# Sequential edits to a minibinder for cyclic pyranopterin monophosphate synthase

Target, cyclic pyranopterin monophosphate synthase: MTDERGFSHLDSQGKARMVDVSDKDKTNREAVAAGFIGMQPDTMKLLVQGAPKGDVLAVARVAGIMAAKQTQQLIPLCHNVPLTSVSVDFSLDTFKNRVAIQATAKCTWNTGVEMEALTAVSVAALTIYDMCKAVDRGMVIGEIRLLKKTGGCSGSFDAETNI

Starting binder: GDDDDARDRRDFRPLIRFGVRLLSNIVDNDDDDDDDDEEEISDLENNEDFRQDLRGVARVYARRHGLPYNPANGEALVDEVFREAREERRRR

Predicted structure:
Amino acid sequence: MTDERGFSHLDSQGKARMVDVSDKDKTNREAVAAGFIGMQPDTMKLLVQGAPKGDVLAVARVAGIMAAKQTQQLIPLCHNVPLTSVSVDFSLDTFKNRVAIQATAKCTWNTGVEMEALTAVSVAALTIYDMCKAVDRGMVIGEIRLLKKTGGCSGSFDAETNI
Amino acid sequence: GDDDDARDRRDFRPLIRFGVRLLSNIVDNDDDDDDDDEEEISDLENNEDFRQDLRGVARVYARRHGLPYNPANGEALVDEVFREAREERRRR
């Protein structure tokens, strides 16, 4: 005769199936990365004056966004992260003859997106190199770094305030 | 020598497939909420900055492959990307 154990929610291991509390660690995550590609003055002039000058930056922006989404395929130990947003922005500095590149990646997940942001900057820079290499093989990609991250296991990082 | 795929290089279909992958990457972020996906696709379709980026990619593609490009076919290529992306998502 069965007794009051009919009110138990048991499997063969009792309550072995507990909800994984890692769902409570899914938070809004943001990372901002930056870098630049430096070039000769004549190369910068062609980039600024070329119509349509936006085509180089359009191709580089698209390449950076795609690269962020494919980071796990490039960096073997990175997790697949469902990015909710990727943006890539450029600033042309005609005094220093460089294109400054900034990428922002966002997700709601249990791991950060700093590698996705860094990858976006890197591939955008490589794409500018590819587009301009016929006139300048001496371009230098540099100073690829994390500027900011928020969320995650150890909290926030901001390169401007982390001294 | 002999390149049996030479006709594919004069075709815009690889560009359109690239655009469809790009849209899929932007909207396929974590779950299967189809209502949000169609709204996101429509927002991108109506975003002139995004359309300009796609036209820039198409213009570079056309130049590299010796294909004709003008503003009218640039707009048509962008429209085709969105049409194909919606068709692909209906097949899911």

Nothing here was measured in a laboratory: the structures are computed, and each effect was called from how a structure prediction model judged the interface.

## I26V, D30S and D53E

The first candidate changed three binder residues of the starting design, which served as the current lead. I26, on helix 1, lightly touched target residues I65 and K69. D30, in the following loop, brushed target P82. D53, on helix 3, lay against target A58 and formed a salt bridge with target R61.

The triple edit ranked far worse, and the lead was kept. The model no longer placed the binder with confidence, so the new contacts cannot be read. E53 kept the negative charge, so loss of charge there cannot be the explanation, and the three edits cannot be separated.

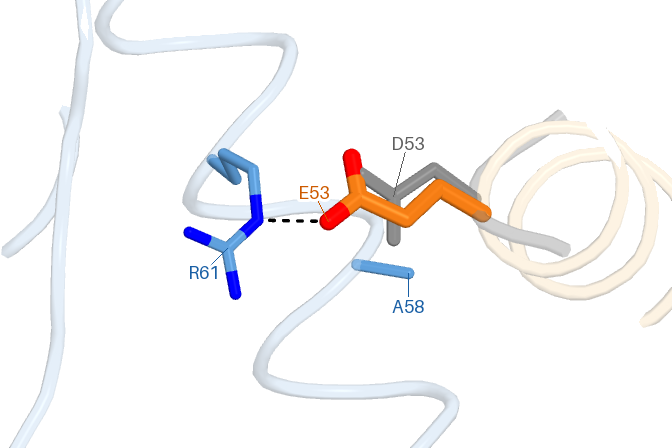
The D53E edit near target residues A58 and R61, with the old side chain in gray, the new one in orange and the target in blue. Throughout, dashed lines are the polar contacts of just the one model drawn; the text counts only contacts that most of the models share.

## D30E

This candidate changed D30 alone, the loop residue that made only slight contact with target P82. The edit lengthened the side chain and kept its negative charge.

It ranked level with the current lead, which stayed in place. E30 reached more of the target, with light contacts to K69, P82, L83 and T84, but none was substantial. The unchanged charge may be why so little shifted.

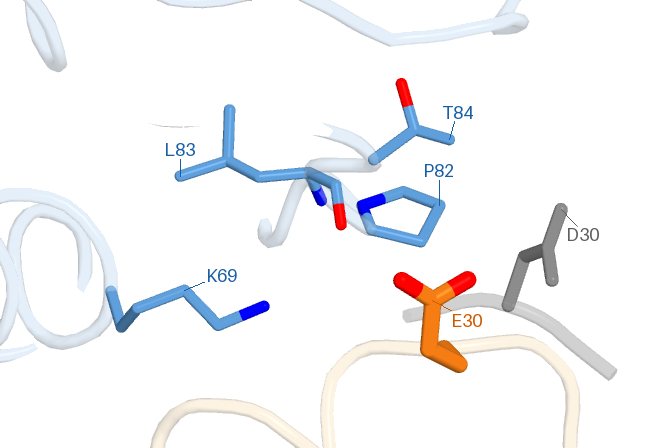
The D30E edit, with target residues K69, P82, L83 and T84.

## R21L

R21, on helix 1, made marginal contact with target M66. The edit replaced a long, charged side chain with a shorter, nonpolar one.

No real change was predicted, and the lead was not replaced. L21 did rest more fully against M66, as expected of two nonpolar side chains, yet this brought no predicted gain. The contacts do not show what offset it.

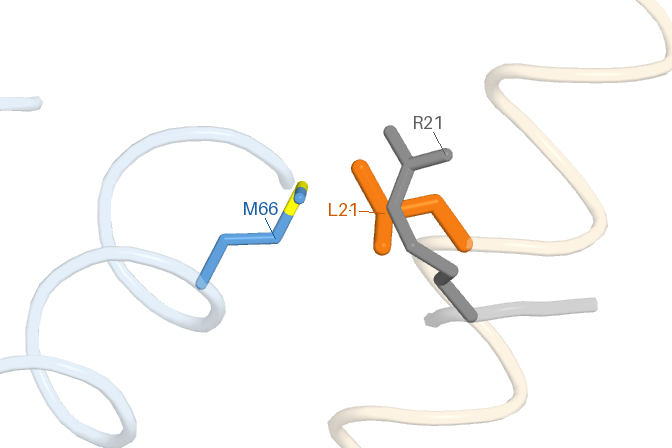
The R21L edit beside target residue M66.

## R59H

R59, on helix 3, lay against target D55 and formed a salt bridge with it. Histidine is smaller and often uncharged.

The candidate came out about equal to the current lead, and R59 was retained. H59 still touched D55 and replaced the salt bridge with a hydrogen bond. Keeping a polar partner for the acidic D55 probably explains why the swap was tolerated.

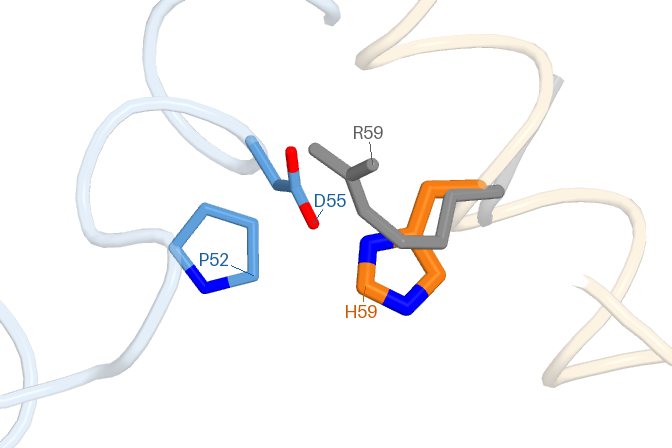
The R59H edit, with target residues P52 and D55.

## N25I

N25, on helix 1, packed against target M66 and K69, and its backbone also made a hydrogen bond to K69. The edit exchanged a polar side chain for a nonpolar one.

This candidate was a better predicted binder and became the current lead. I25 kept its contacts with M66 and K69, though the backbone hydrogen bond was no longer seen. A likely reason for the gain is that a greasy side chain suits the nonpolar M66 better than an amide does.

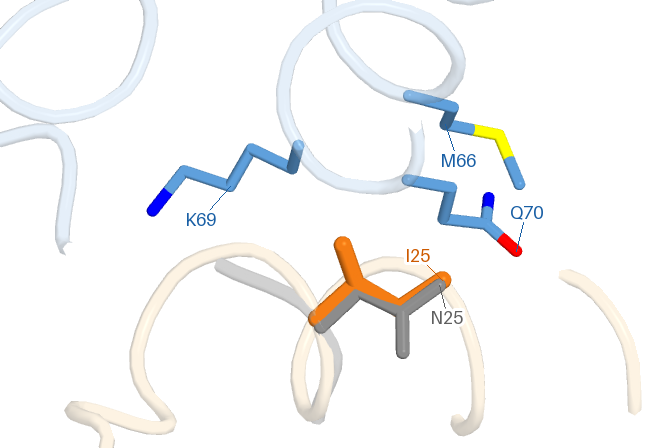
The N25I edit, with the old binder laid onto the new pose and target residues M66, K69 and Q70 shown.

## I26V, G56N and R64E

Three edits were made to the lead carrying I25. I26, on helix 1, now made a backbone hydrogen bond to target K69. G56, on helix 3, sat lightly near target D55, A58 and V59. R64, further along helix 3, formed a salt bridge with target D130.

The modelled interaction became far weaker, and none of the edits was carried forward. The binder was not placed confidently, leaving no new contacts to interpret. R64E would put a negative charge where a positive one had faced the acidic D130, a plausible source of repulsion, but its share of the loss is unknown.

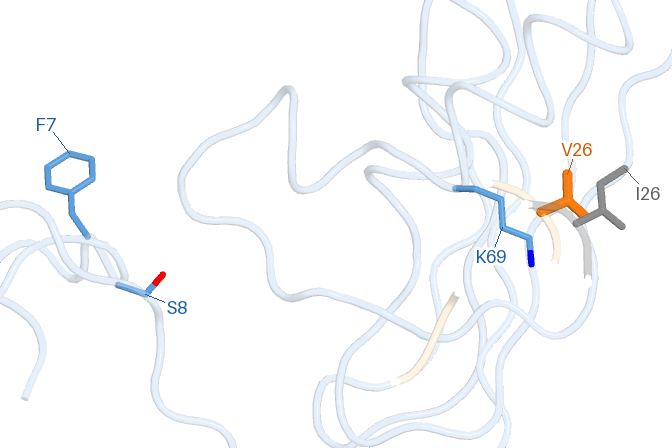
The I26V edit, with target residues F7, S8 and K69.

## D30P

D30 was edited again, this time to proline. In the current lead this loop residue rested against target P82.

The edit was expected to enhance affinity, and P30 entered the lead. The new side chain touched target N80, V81 and P82. Elsewhere, the backbone of binder D28 gained a hydrogen bond to target K69, and binder R63 came to rest on target P52. Proline is nonpolar and uncharged, which may suit this surface better than an acid; D30E, which kept the charge, had brought no gain.

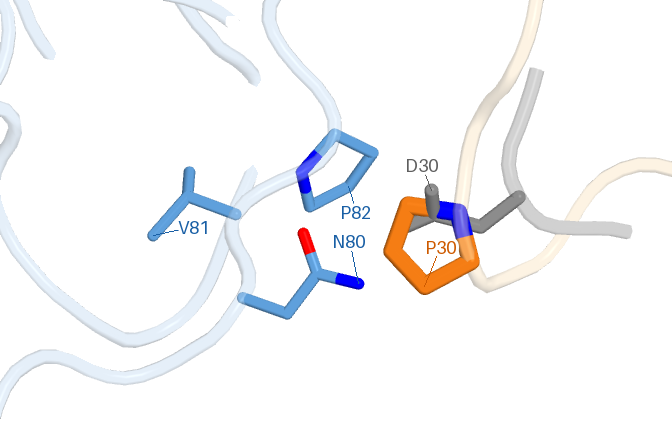
The D30P edit, with target residues N80, V81 and P82.

## G56P, R59L and R64K

All three edits fell on helix 3. G56 lightly touched target D55 and A58, R59 packed against D55 and paired with its charge, and R64 held a salt bridge with target D130.

The candidate ranked far worse, so the lead stood. P56 made fuller contact with D55 and A58, but L59 and K64 had no steady contact with the target. Binder F18 also lost V62 and M66, and I25 lost K69. Proline commonly disturbs helices, which may have contributed, as may the loss of charge at position 59; the combination does not say how much each mattered.

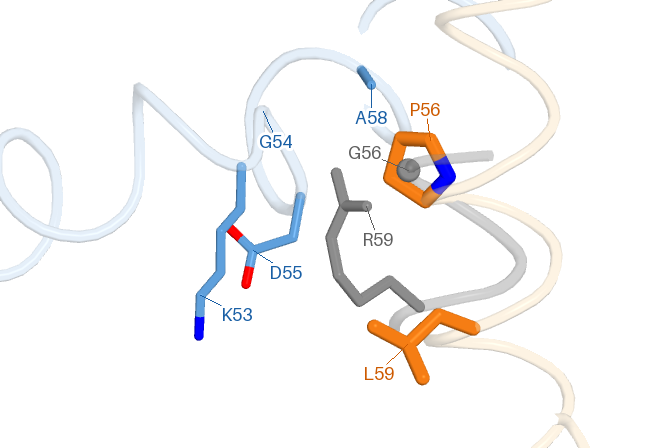
The G56P and R59L edits, with target residues K53, G54, D55 and A58.

## L22K, D28E and V60Y

L22, on helix 1, packed against target V62 and M66. D28, in the loop, made its backbone hydrogen bond to target K69. V60, on helix 3, nestled against target D55, V59 and M131.

Together the edits brought a large predicted loss and were dropped. No reliable placement remained from which to read contacts. Putting a charged lysine against the nonpolar V62 and M66 was probably unfavorable, although the larger tyrosine and the D28E change could also have contributed.

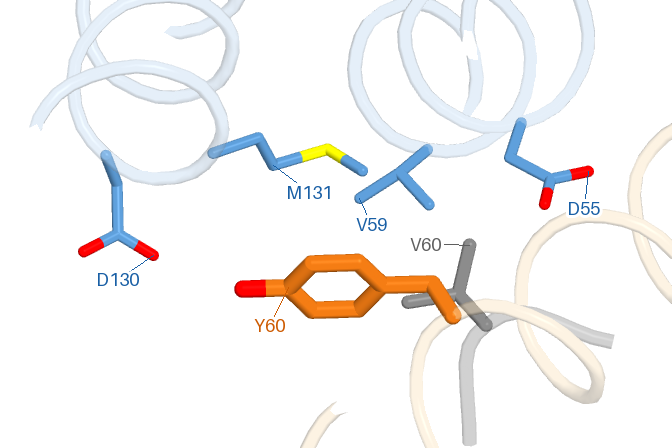
The V60Y edit, with target residues D55, V59, D130 and M131.

## P68T

P68 lies in a binder loop and had no steady contact with the target. Threonine is more polar and lacks proline's ring.

The outcome was essentially unchanged, and P68 remained. T68 made no steady contact either, so a neutral result is unsurprising for a residue away from the interface.

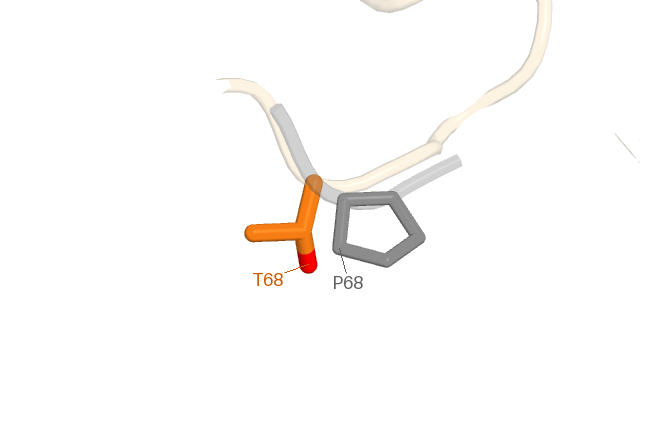
The P68T edit, with no target residue close enough to be drawn.

## N29Y

N29, in the loop after helix 1, made a hydrogen bond to target K69 and packed against target P82. The edit introduced a much larger, aromatic side chain.

This was a poorer predicted binder, and N29 was retained. Y29 only grazed K69, L83 and T84, and the neighboring D28 lost its backbone hydrogen bond to K69. The added bulk may be hard to accommodate in this part of the loop.

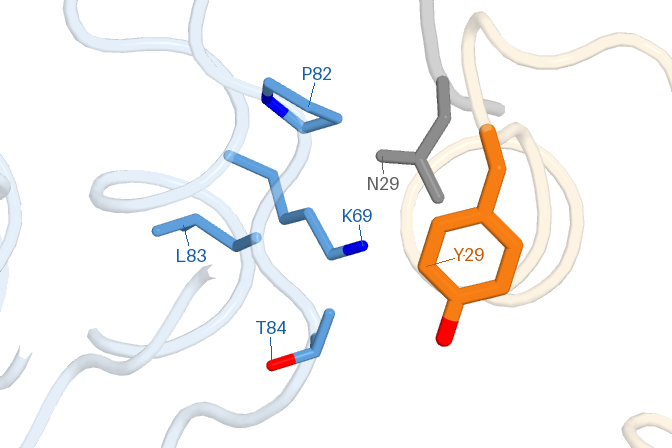
The N29Y edit, with target residues K69, P82, L83 and T84.

## L22I, G56A and E88K

L22 packed against target V62 and M66, and G56 made slight contact with D55 and A58. E88, on helix 4, had no steady target contact.

The modelled interaction got stronger, and all three edits joined the current lead. I22 kept M66 but not V62, A56 rested on D55, and K88 still touched nothing steadily. Binder I26 gained contact with M66, while F18 lost V62 and M66 and I25 lost K69. With more contacts lost than gained, the contacts do not explain the improvement. Alanine generally suits a helix better than glycine, which may have helped, but no single edit can take the credit.

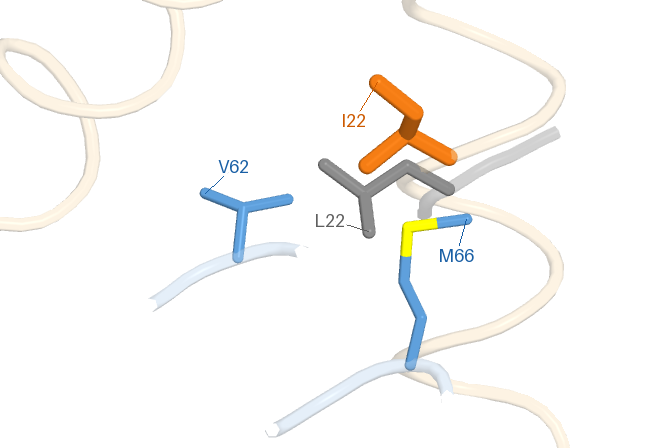
The L22I edit, with target residues V62 and M66.

## E40A, D53G and R64S

E40, on helix 2, lightly touched target K69. D53 packed against target A58 and paired with R61, while R64 paired with target D130.

The candidate fell far behind the lead, which was unchanged. A40 and S64 had no steady target contact, and G53 only skimmed A58 and V62. Two salt bridges disappeared together, which probably accounts for much of the loss, though the edits were not tested apart.

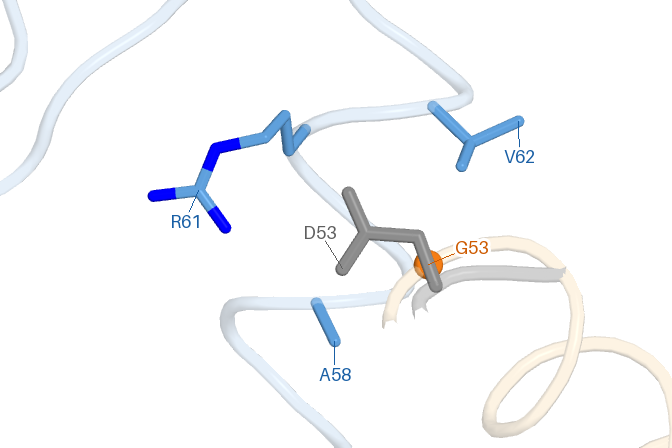
The D53G edit, with target residues A58, R61 and V62.

## R63L

R63, on helix 3, made slight contact with target P52 and D55. Leucine removed its positive charge.

The edit ranked about the same, and R63 stayed. L63 had no steady target contact, suggesting that the arginine's weak contacts contributed little.

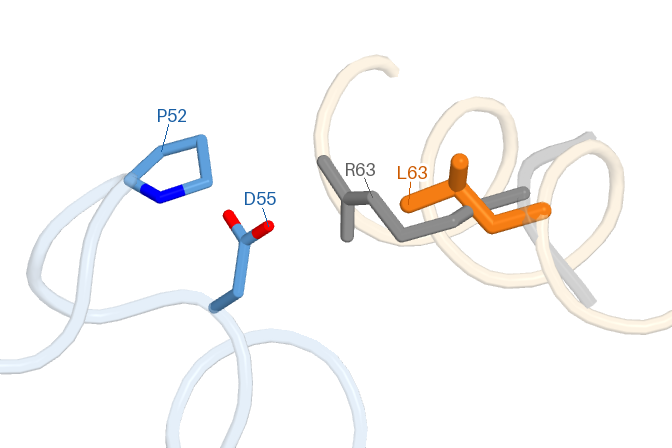
The R63L edit, with target residues P52 and D55.

## I25Y

I25, carried in the lead since N25I, packed against target M66 and Q70. Tyrosine is larger, aromatic and partly polar.

The edit was expected to reduce affinity, and I25 was kept. Y25 still touched M66 and Q70; binder D31 gained contact with target W109, and binder E40 formed a salt bridge with K69. D28, however, lost its backbone hydrogen bond to K69. Tyrosine's extra size may have disturbed the nearby fit, despite the new contacts.

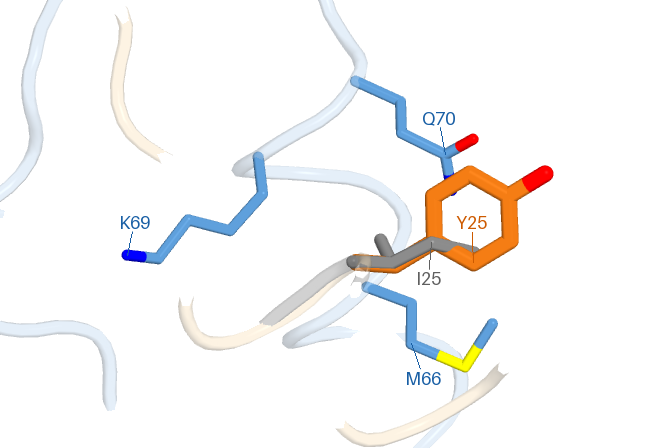
The I25Y edit, with target residues M66, K69 and Q70.

## D8S

D8, near the start of the binder on helix 1, had no steady contact with the target. Serine removed its negative charge.

The candidate matched the current lead, and D8 remained. S8 was equally remote from the target, consistent with the absence of any clear effect.

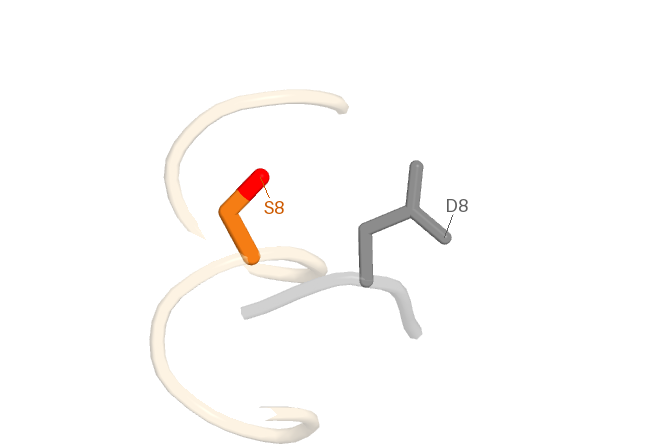
The D8S edit, with no target residue close enough to be drawn.

## The final design

The overall best design carried L22I, N25I, D30P, G56A and E88K, and ranked far better than the starting binder, with a confidently predicted interface.

Final binder: GDDDDARDRRDFRPLIRFGVRILSIIVDNPDDDDDDDEEEISDLENNEDFRQDLRAVARVYARRHGLPYNPANGEALVDEVFREAREKRRRR

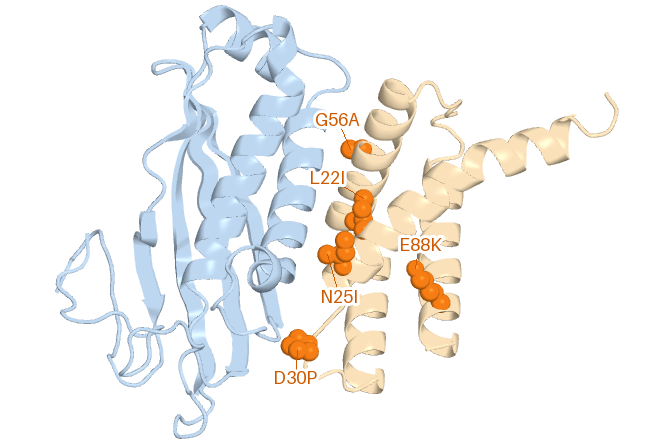
The whole final complex, with the target in pale blue, the binder in pale orange and the side chains that differ from the start as orange spheres.

## What this target wants from a binder

The predictions favor nonpolar, branched side chains on helix 1 facing target M66. Isoleucine at position 25 was preferred to both asparagine and tyrosine. Isoleucine at 22 was part of a gain, and lysine there part of a large loss, but neither was tested alone.

In the loop, proline at 30 suited the surface around target N80, V81 and P82. Asparagine at 29 was favored over bulky tyrosine, and the backbone of D28 offered target K69 a hydrogen bond.

Helix 3 supplied matching charges: D53 for target R61, R59 for D55 and R64 for D130. Histidine could stand in at 59, so a polar partner may suffice there. Losing these pairs accompanied large predicted losses, always alongside other edits. Between them, V57 and V60 offered nonpolar contact to target V59; V57 was never varied. At 56, alanine appeared in a gain, while asparagine and proline appeared in losses, again only in combination.

The predictions advise against bulk at 25 and 29 and, more tentatively, against disrupting helix 3 or its charge pairs. Single edits at 8, 21, 63 and 68 made little difference, leaving those positions freer to vary.